Target, a DUF6884 domain-containing protein: MSENTICIVPCGSKKIWDKEPEIGPTMAKNVYIGSFAGKCREYAEKFYPESWCILSAKYGFLFPEDIVPGPYNVSFNNKKSNPISLDELKAADSTQKLYKYDDIVVLGGKNYTKMVNDIFTDKHIYNPLSKCKGMGFMMQELNEAIKRNVPL

Starting nanobody (VHH): AVQLQASGGGFVQPGGSLRLSCAASGFTSDDYLVGWFRQAPGKEREFVSAIFWGGDSTYYADSVKGRFTISRDNSKNTVYLQMNSLRAEDTATYYCAATEGVGRFTPEYWSYWGQGTQVTVSS

Backbone model:
Amino acid sequence: MSENTICIVPCGSKKIWDKEPEIGPTMAKNVYIGSFAGKCREYAEKFYPESWCILSAKYGFLFPEDIVPGPYNVSFNNKKSNPISLDELKAADSTQKLYKYDDIVVLGGKNYTKMVNDIFTDKHIYNPLSKCKGMGFMMQELNEAIKRNVPL
Amino acid sequence: AVQLQASGGGFVQPGGSLRLSCAASGFTSDDYLVGWFRQAPGKEREFVSAIFWGGDSTYYADSVKGRFTISRDNSKNTVYLQMNSLRAEDTATYYCAATEGVGRFTPEYWSYWGQGTQVTVSS
């Protein structure tokens, strides 16, 4: 059991308001509806049910029951969308809450891992998907871990 | 500057009802979440209920769901908490609070706080 570990999952461009535009404010755990974001959430809920969060380009770290007020179009891959900066992330209250964890598991690609390493320079940070050569292989690894009920 | 003024506390018997009011001013947008927290003696401040200022989305702690109703009247810049079927364990100081953006139901994430109003449920 990873008693003092938090699992950070990526967000995604597909959000619940693309499907249900009138739903209104929604819990972070239900906002991101893309396939990869959904699989990462399923993995985190299975292996880290009390200790996972989402890294959002607009809001920084979101805990699963945080209420996101509505649609947004902000991406780390689009500087013109004004994504949250590293300095803003380091200062955010939600980021400060993560310092209590000794270990960080980050799901996603190299960019997410680099961001997390840049924020938490003195933590043990592990990306179990770091050697995967694309999203398809990442999905396969996550699916196998869930099926076997053993974290990566 | 955001200002919040809570009122309506008092003494009530178990099973009774009470309505709290929170007069709010200084909001710069409709993206504020306004709500109520409470603190019983010897306990930490806990979330009770919240409503988005610009809409009808409402949230309740499990302990009050079905008994308390939050509402707003924008013409009076006021949020109300109707408390029905009150129990001794509802006794606490009730605080109106507000925050903008992401809604989080722990007290340290809320930016603006009113003064408390005492609710006492006793035989």

The site is mostly loop: target residues P25, Y59, F61, L62, D66, I67 and P69, with helical D93 and K97 alongside. The binder's CDR2 rests on the nonpolar P25, I67 and P69, while its CDR3 reaches from I67 to the helical residues. Numbering is sequential along each chain and follows no antibody scheme.

All structures and outcomes described here are computed predictions, and none comes from an experiment. Each variant is compared with its parent, the best design up to that point.

## Variant 1: G103A

G103A, in CDR3, is predicted to weaken binding. The parent's glycine forms a backbone-to-backbone hydrogen bond with target I67. Alanine adds only a methyl group and could in principle keep that bond, but the variant has no reliable pose to explain the loss.

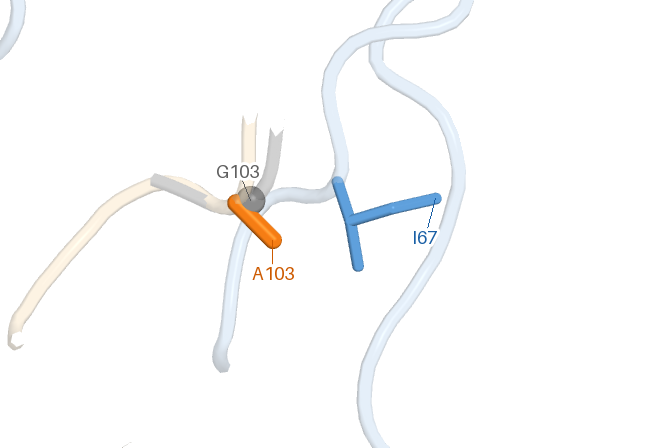
G103A beside target I67, with the old side chain in gray, the new one in orange and target residues in blue. Each close-up shows one of several predicted models, with close polar atoms joined by dashes; some don't hold up in repeat predictions, and the text doesn't count them.

## Variant 2: G103N

Predicted binding also falls with G103N. Asparagine brings a polar amide next to hydrophobic target I67, plausibly a poor match, although its placement is uncertain.

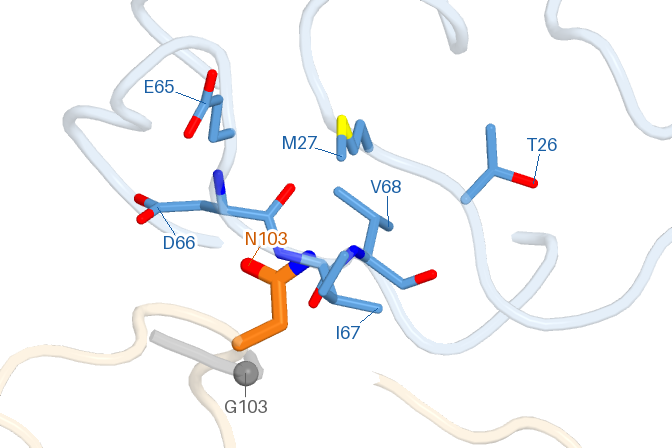
G103N laid onto the parent's pose, near target D66, I67 and V68.

## Variant 3: F105Y

F105Y, also in CDR3, is expected to weaken binding. The parent's phenylalanine lies against target I67. Tyrosine's contacts are unresolved, but its added hydroxyl may be costly to bury against a nonpolar side chain.

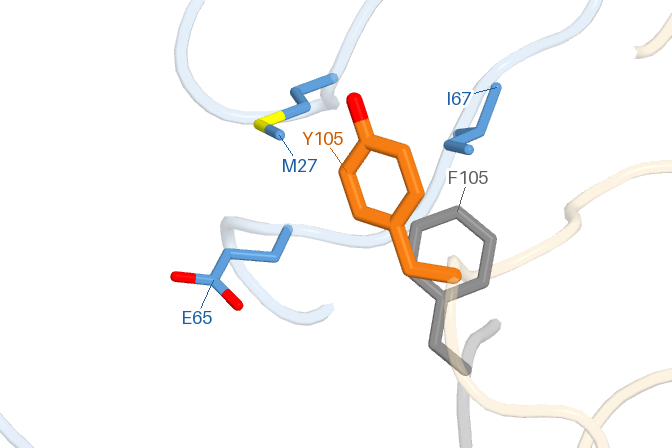
F105Y with target M27, E65 and I67.

## Variant 4: G103Y

With G103Y, modelled binding is weaker. A broad, rigid ring may be hard to fit while the backbone stays bonded to target I67, though no dependable pose confirms this.

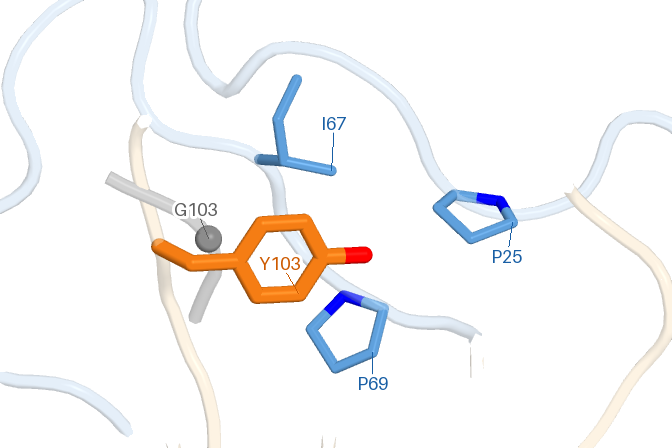
G103Y with target P25, I67 and P69.

## Variant 5: Y109R

The CDR3 substitution Y109R lowers predicted affinity. Tyrosine leans on target D93 and K97, whereas the arginine variant cannot be placed with confidence. Arginine might pair with D93, but it gives up the aromatic face and could repel K97.

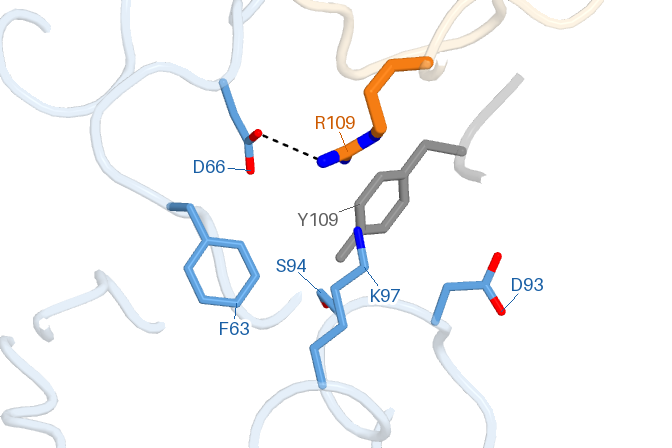
Y109R with target D93, S94 and K97 among its neighbors.

## Variant 6: F52L

F52L, in CDR2, is predicted to weaken binding. The phenyl ring spans target P25, I67 and P69, and prolines often pack well against aromatic faces. Leucine's position is uncertain, but it probably covers less of this patch.

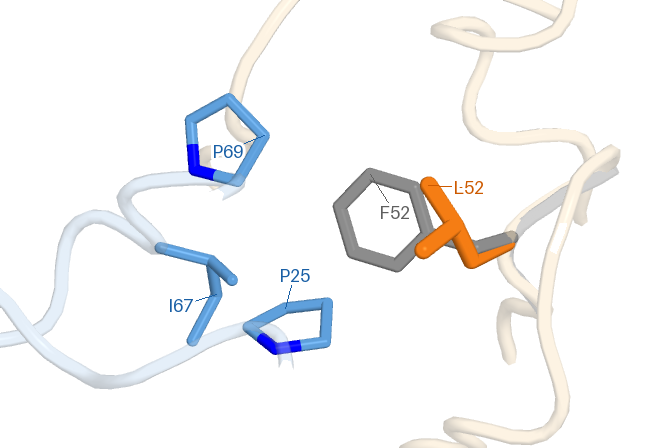
F52L overlaid on the parent's pose, with target P25, I67 and P69.

## Variant 7: G101L

Computed binding weakens with G101L. This CDR3 glycine only grazes target I67 and P69, and the leucine variant settles into no clear pose. Sparse contact need not mean spare room, since glycine may permit a loop shape that other residues resist.

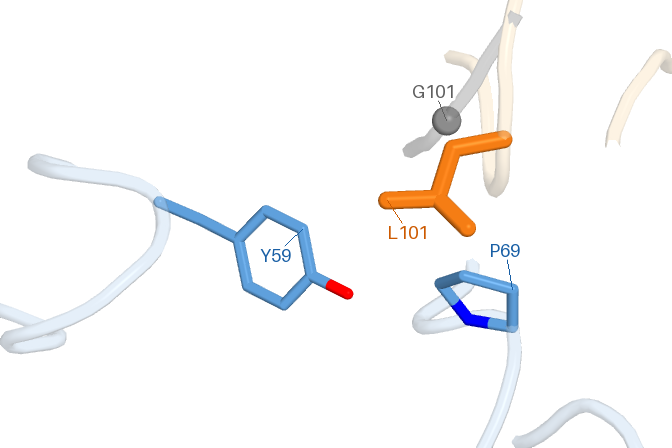
G101L laid onto the parent's pose, with target Y59 and P69.

## Variant 8: F52I

F52I reduces predicted affinity. The ring's contacts with target P25, I67 and P69 have no trustworthy counterpart in the variant. Since leucine and isoleucine both fall short, hydrophobicity alone seems insufficient here.

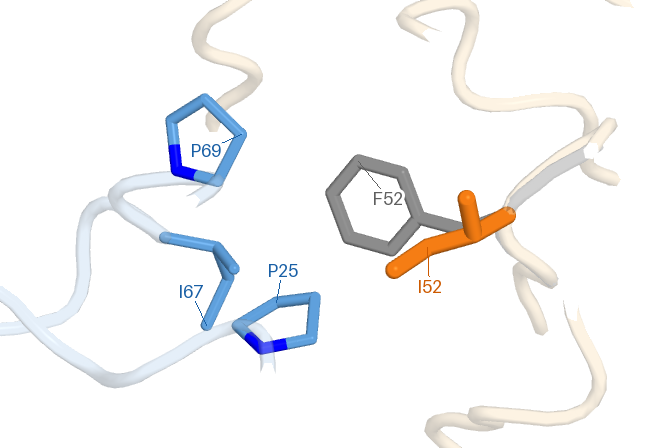
F52I overlaid on the parent's pose, with target P25, I67 and P69.

## Variant 9: G101Y

G101Y is expected to weaken binding. Tyrosine adds bulk where glycine just brushes target I67 and P69, and its own contacts remain undefined. As with leucine, crowding or backbone strain is a reasonable guess.

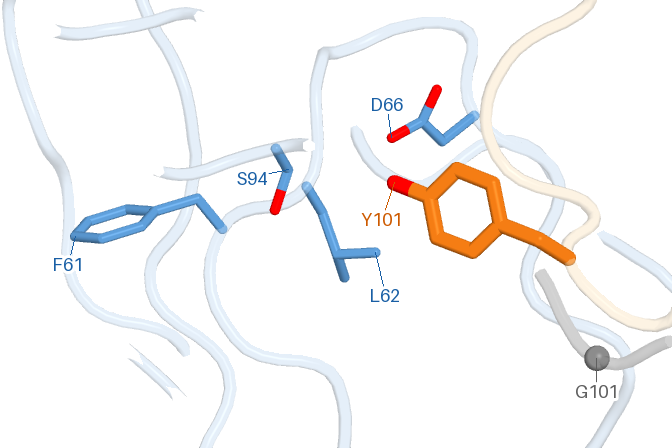
G101Y laid onto the parent's pose, with target F61, L62, D66 and S94.

## Variant 10: R104K

R104K, in CDR3, weakens modelled binding. Arginine lies against target D66, forms a salt bridge with it and hydrogen-bonds to the backbone of target F61. The lysine variant keeps the charge but lacks a reliable pose. A single amino group probably cannot serve both partners as the branched guanidinium does.

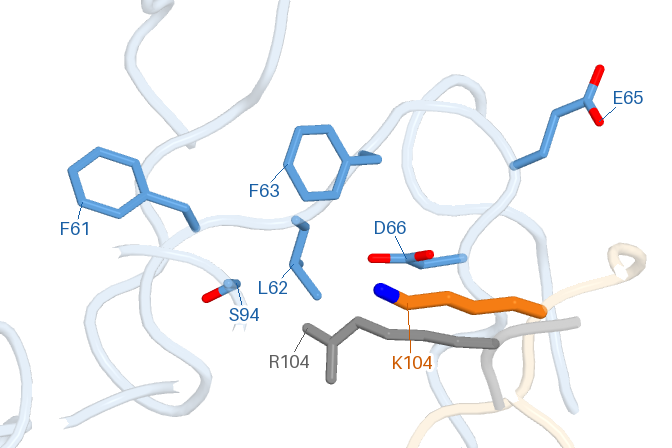
R104K with target F61, D66 and nearby residues.

## Variant 11: V102R

Predicted affinity drops with V102R. This CDR3 valine nestles against target Y59, L62 and D66. Arginine's placement is unclear, but any attraction to D66 may be outweighed by forcing a long, charged chain into a partly nonpolar spot.

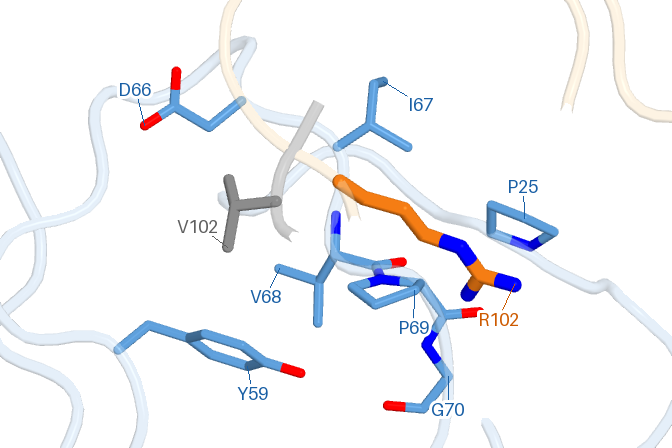
V102R overlaid on the parent's pose, near target Y59, D66 and I67.

## Variant 12: V102Y

V102Y is likewise predicted to weaken binding. No convincing arrangement replaces valine's fit against target Y59, L62 and D66. Tyrosine is uncharged, so size may be the problem it shares with arginine.

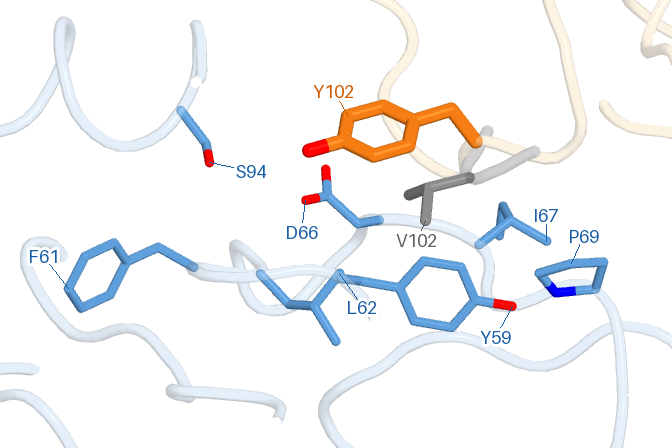
V102Y laid onto the parent's pose, near target Y59, L62 and D66.

## Variant 13: V102L

V102L lowers computed affinity. Leucine is just one carbon larger than valine, yet its packing against target Y59, L62 and D66 cannot be established. The three substitutions together suggest a snug space suited to a short, beta-branched side chain.

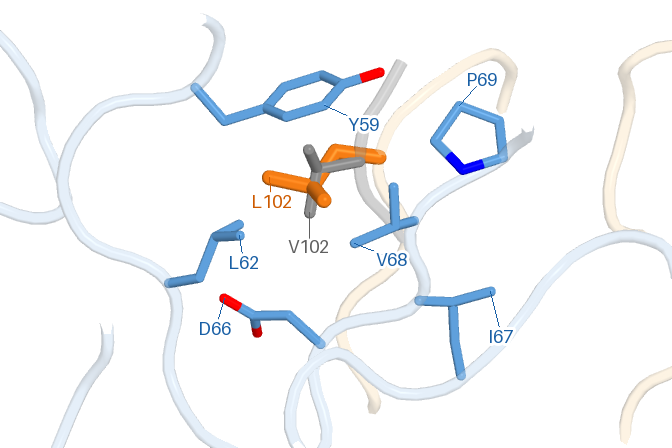
V102L with target Y59, L62, D66 and nearby residues.

## Variant 14: G103R

Binding is predicted to weaken with G103R. The pose is too uncertain to show whether the backbone bond to target I67 survives. A charged group is probably a poor neighbor for that isoleucine.

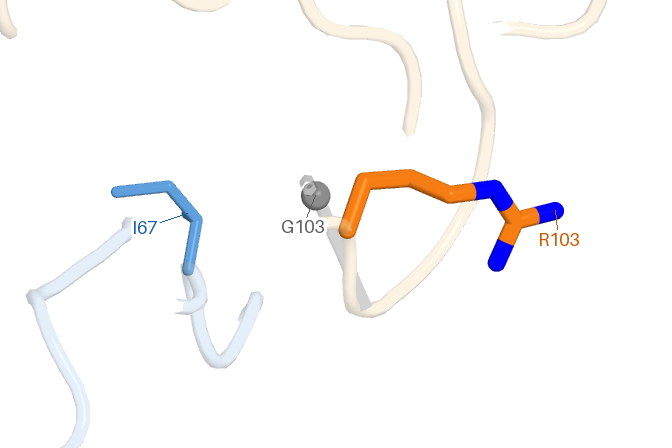
G103R beside target I67.

## Variant 15: G103L

G103L is predicted to strengthen binding, and this variant replaces the starting design as parent. Leucine keeps the backbone hydrogen bond to target I67 and adds side-chain packing against the same residue. Elsewhere, binder Y109 gains contact with target S94.

Glycine is therefore not required here. A reading that fits every substitution at 103 is that alanine is too short to repay the lost flexibility, asparagine and arginine are too polar, and tyrosine is too bulky.

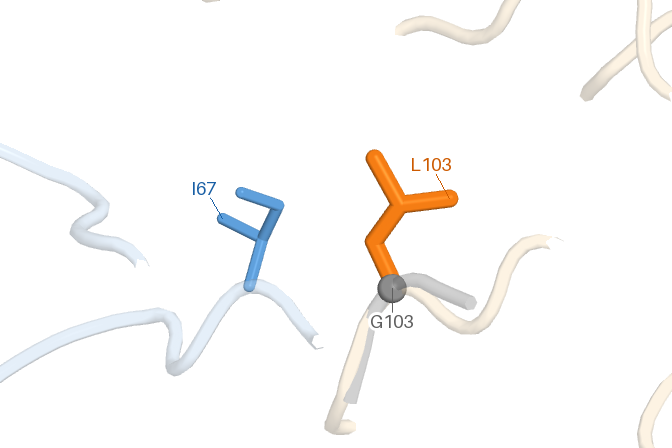
G103L beside target I67.

## Variant 16: L33F

L33F, in CDR1, greatly strengthens predicted binding and joins G103L in the parent. Leucine makes no consistent contact with the target, whereas phenylalanine reaches P25, I67 and P69. Binder D31 also comes to rest on target P69.

Some packing is lost: binder F52 with target I67, binder E108 with target K97, and binder Y109 with target D93. A second aromatic ring on the two prolines appears to more than compensate.

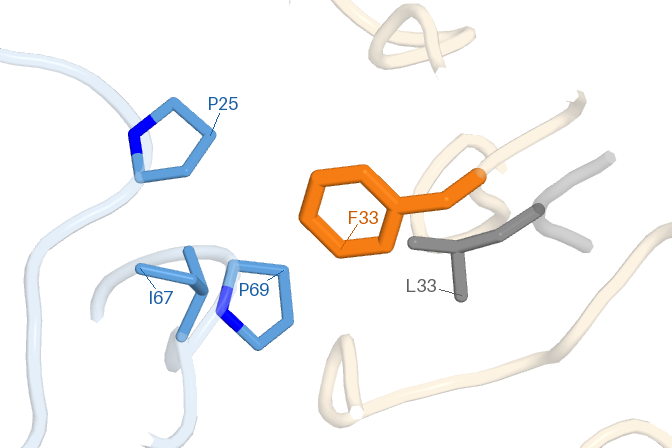
L33F with target P25, I67 and P69.

## Variant 17: T106E

T106E, in CDR3, is expected to strengthen binding and is carried forward. Threonine has no stable target contact, and glutamate only skims target K97, while binder Y109 gains packing against target D93, S94 and K97. Attraction to the lysine or a better seated loop may contribute, but the faint direct contact does not by itself explain the gain.

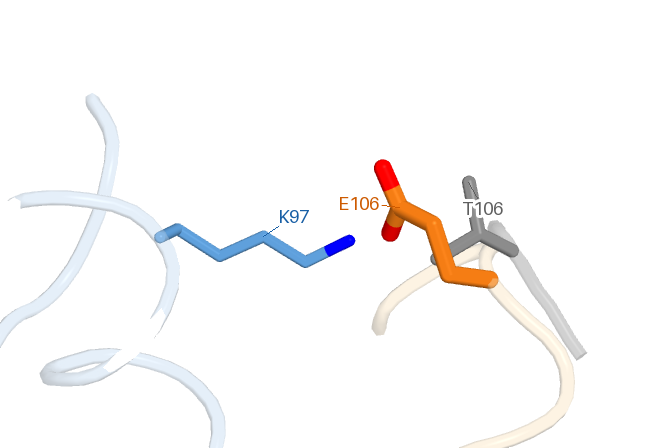
T106E beside target K97.

## What the target asks of a binder

The best design carries L33F, G103L and T106E. Its interface is modelled with confidence, and it is predicted to bind far more strongly than the starting nanobody.

Its sequence: AVQLQASGGGFVQPGGSLRLSCAASGFTSDDYFVGWFRQAPGKEREFVSAIFWGGDSTYYADSVKGRFTISRDNSKNTVYLQMNSLRAEDTATYYCAATEGVLRFEPEYWSYWGQGTQVTVSS

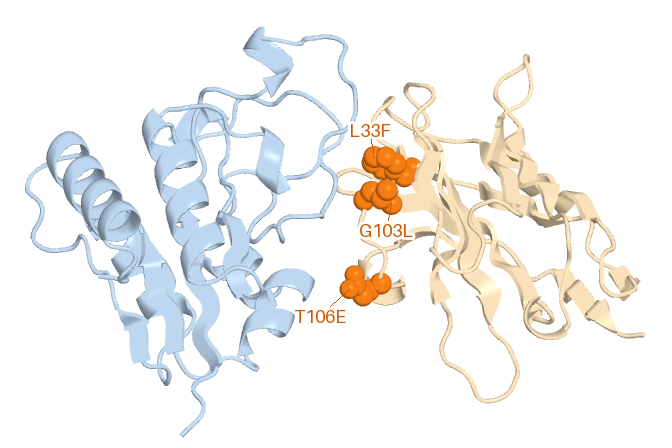
The whole final complex, with the target in pale blue, the binder in pale orange and the side chains that differ from the start as orange spheres.

The predictions favor aromatic rings at binder positions 33 and 52, where phenylalanines share target P25 and P69. Binder D31, S57 and Y59 add contacts with target P69, P25 and I67, respectively.

In CDR3, they favor glycine at 101, compact valine at 102, and leucine at 103, which engages target I67 through both backbone and side chain. Arginine at 104 links target D66 and the F61 backbone. Phenylalanine is preferred to tyrosine at 105, although it is not among the final design's steady contacts. On the helical side, binder Y109 covers target D93, S94 and K97, binder E108 forms a salt bridge with K97, and a further glutamate at 106 is favored.

The predictions argue against trading the ring at 52 for an aliphatic chain, putting large side chains at 101 or enlarging 102. They also disfavor alanine or the polar, charged and aromatic residues tried at 103, lysine at 104, and arginine at 109.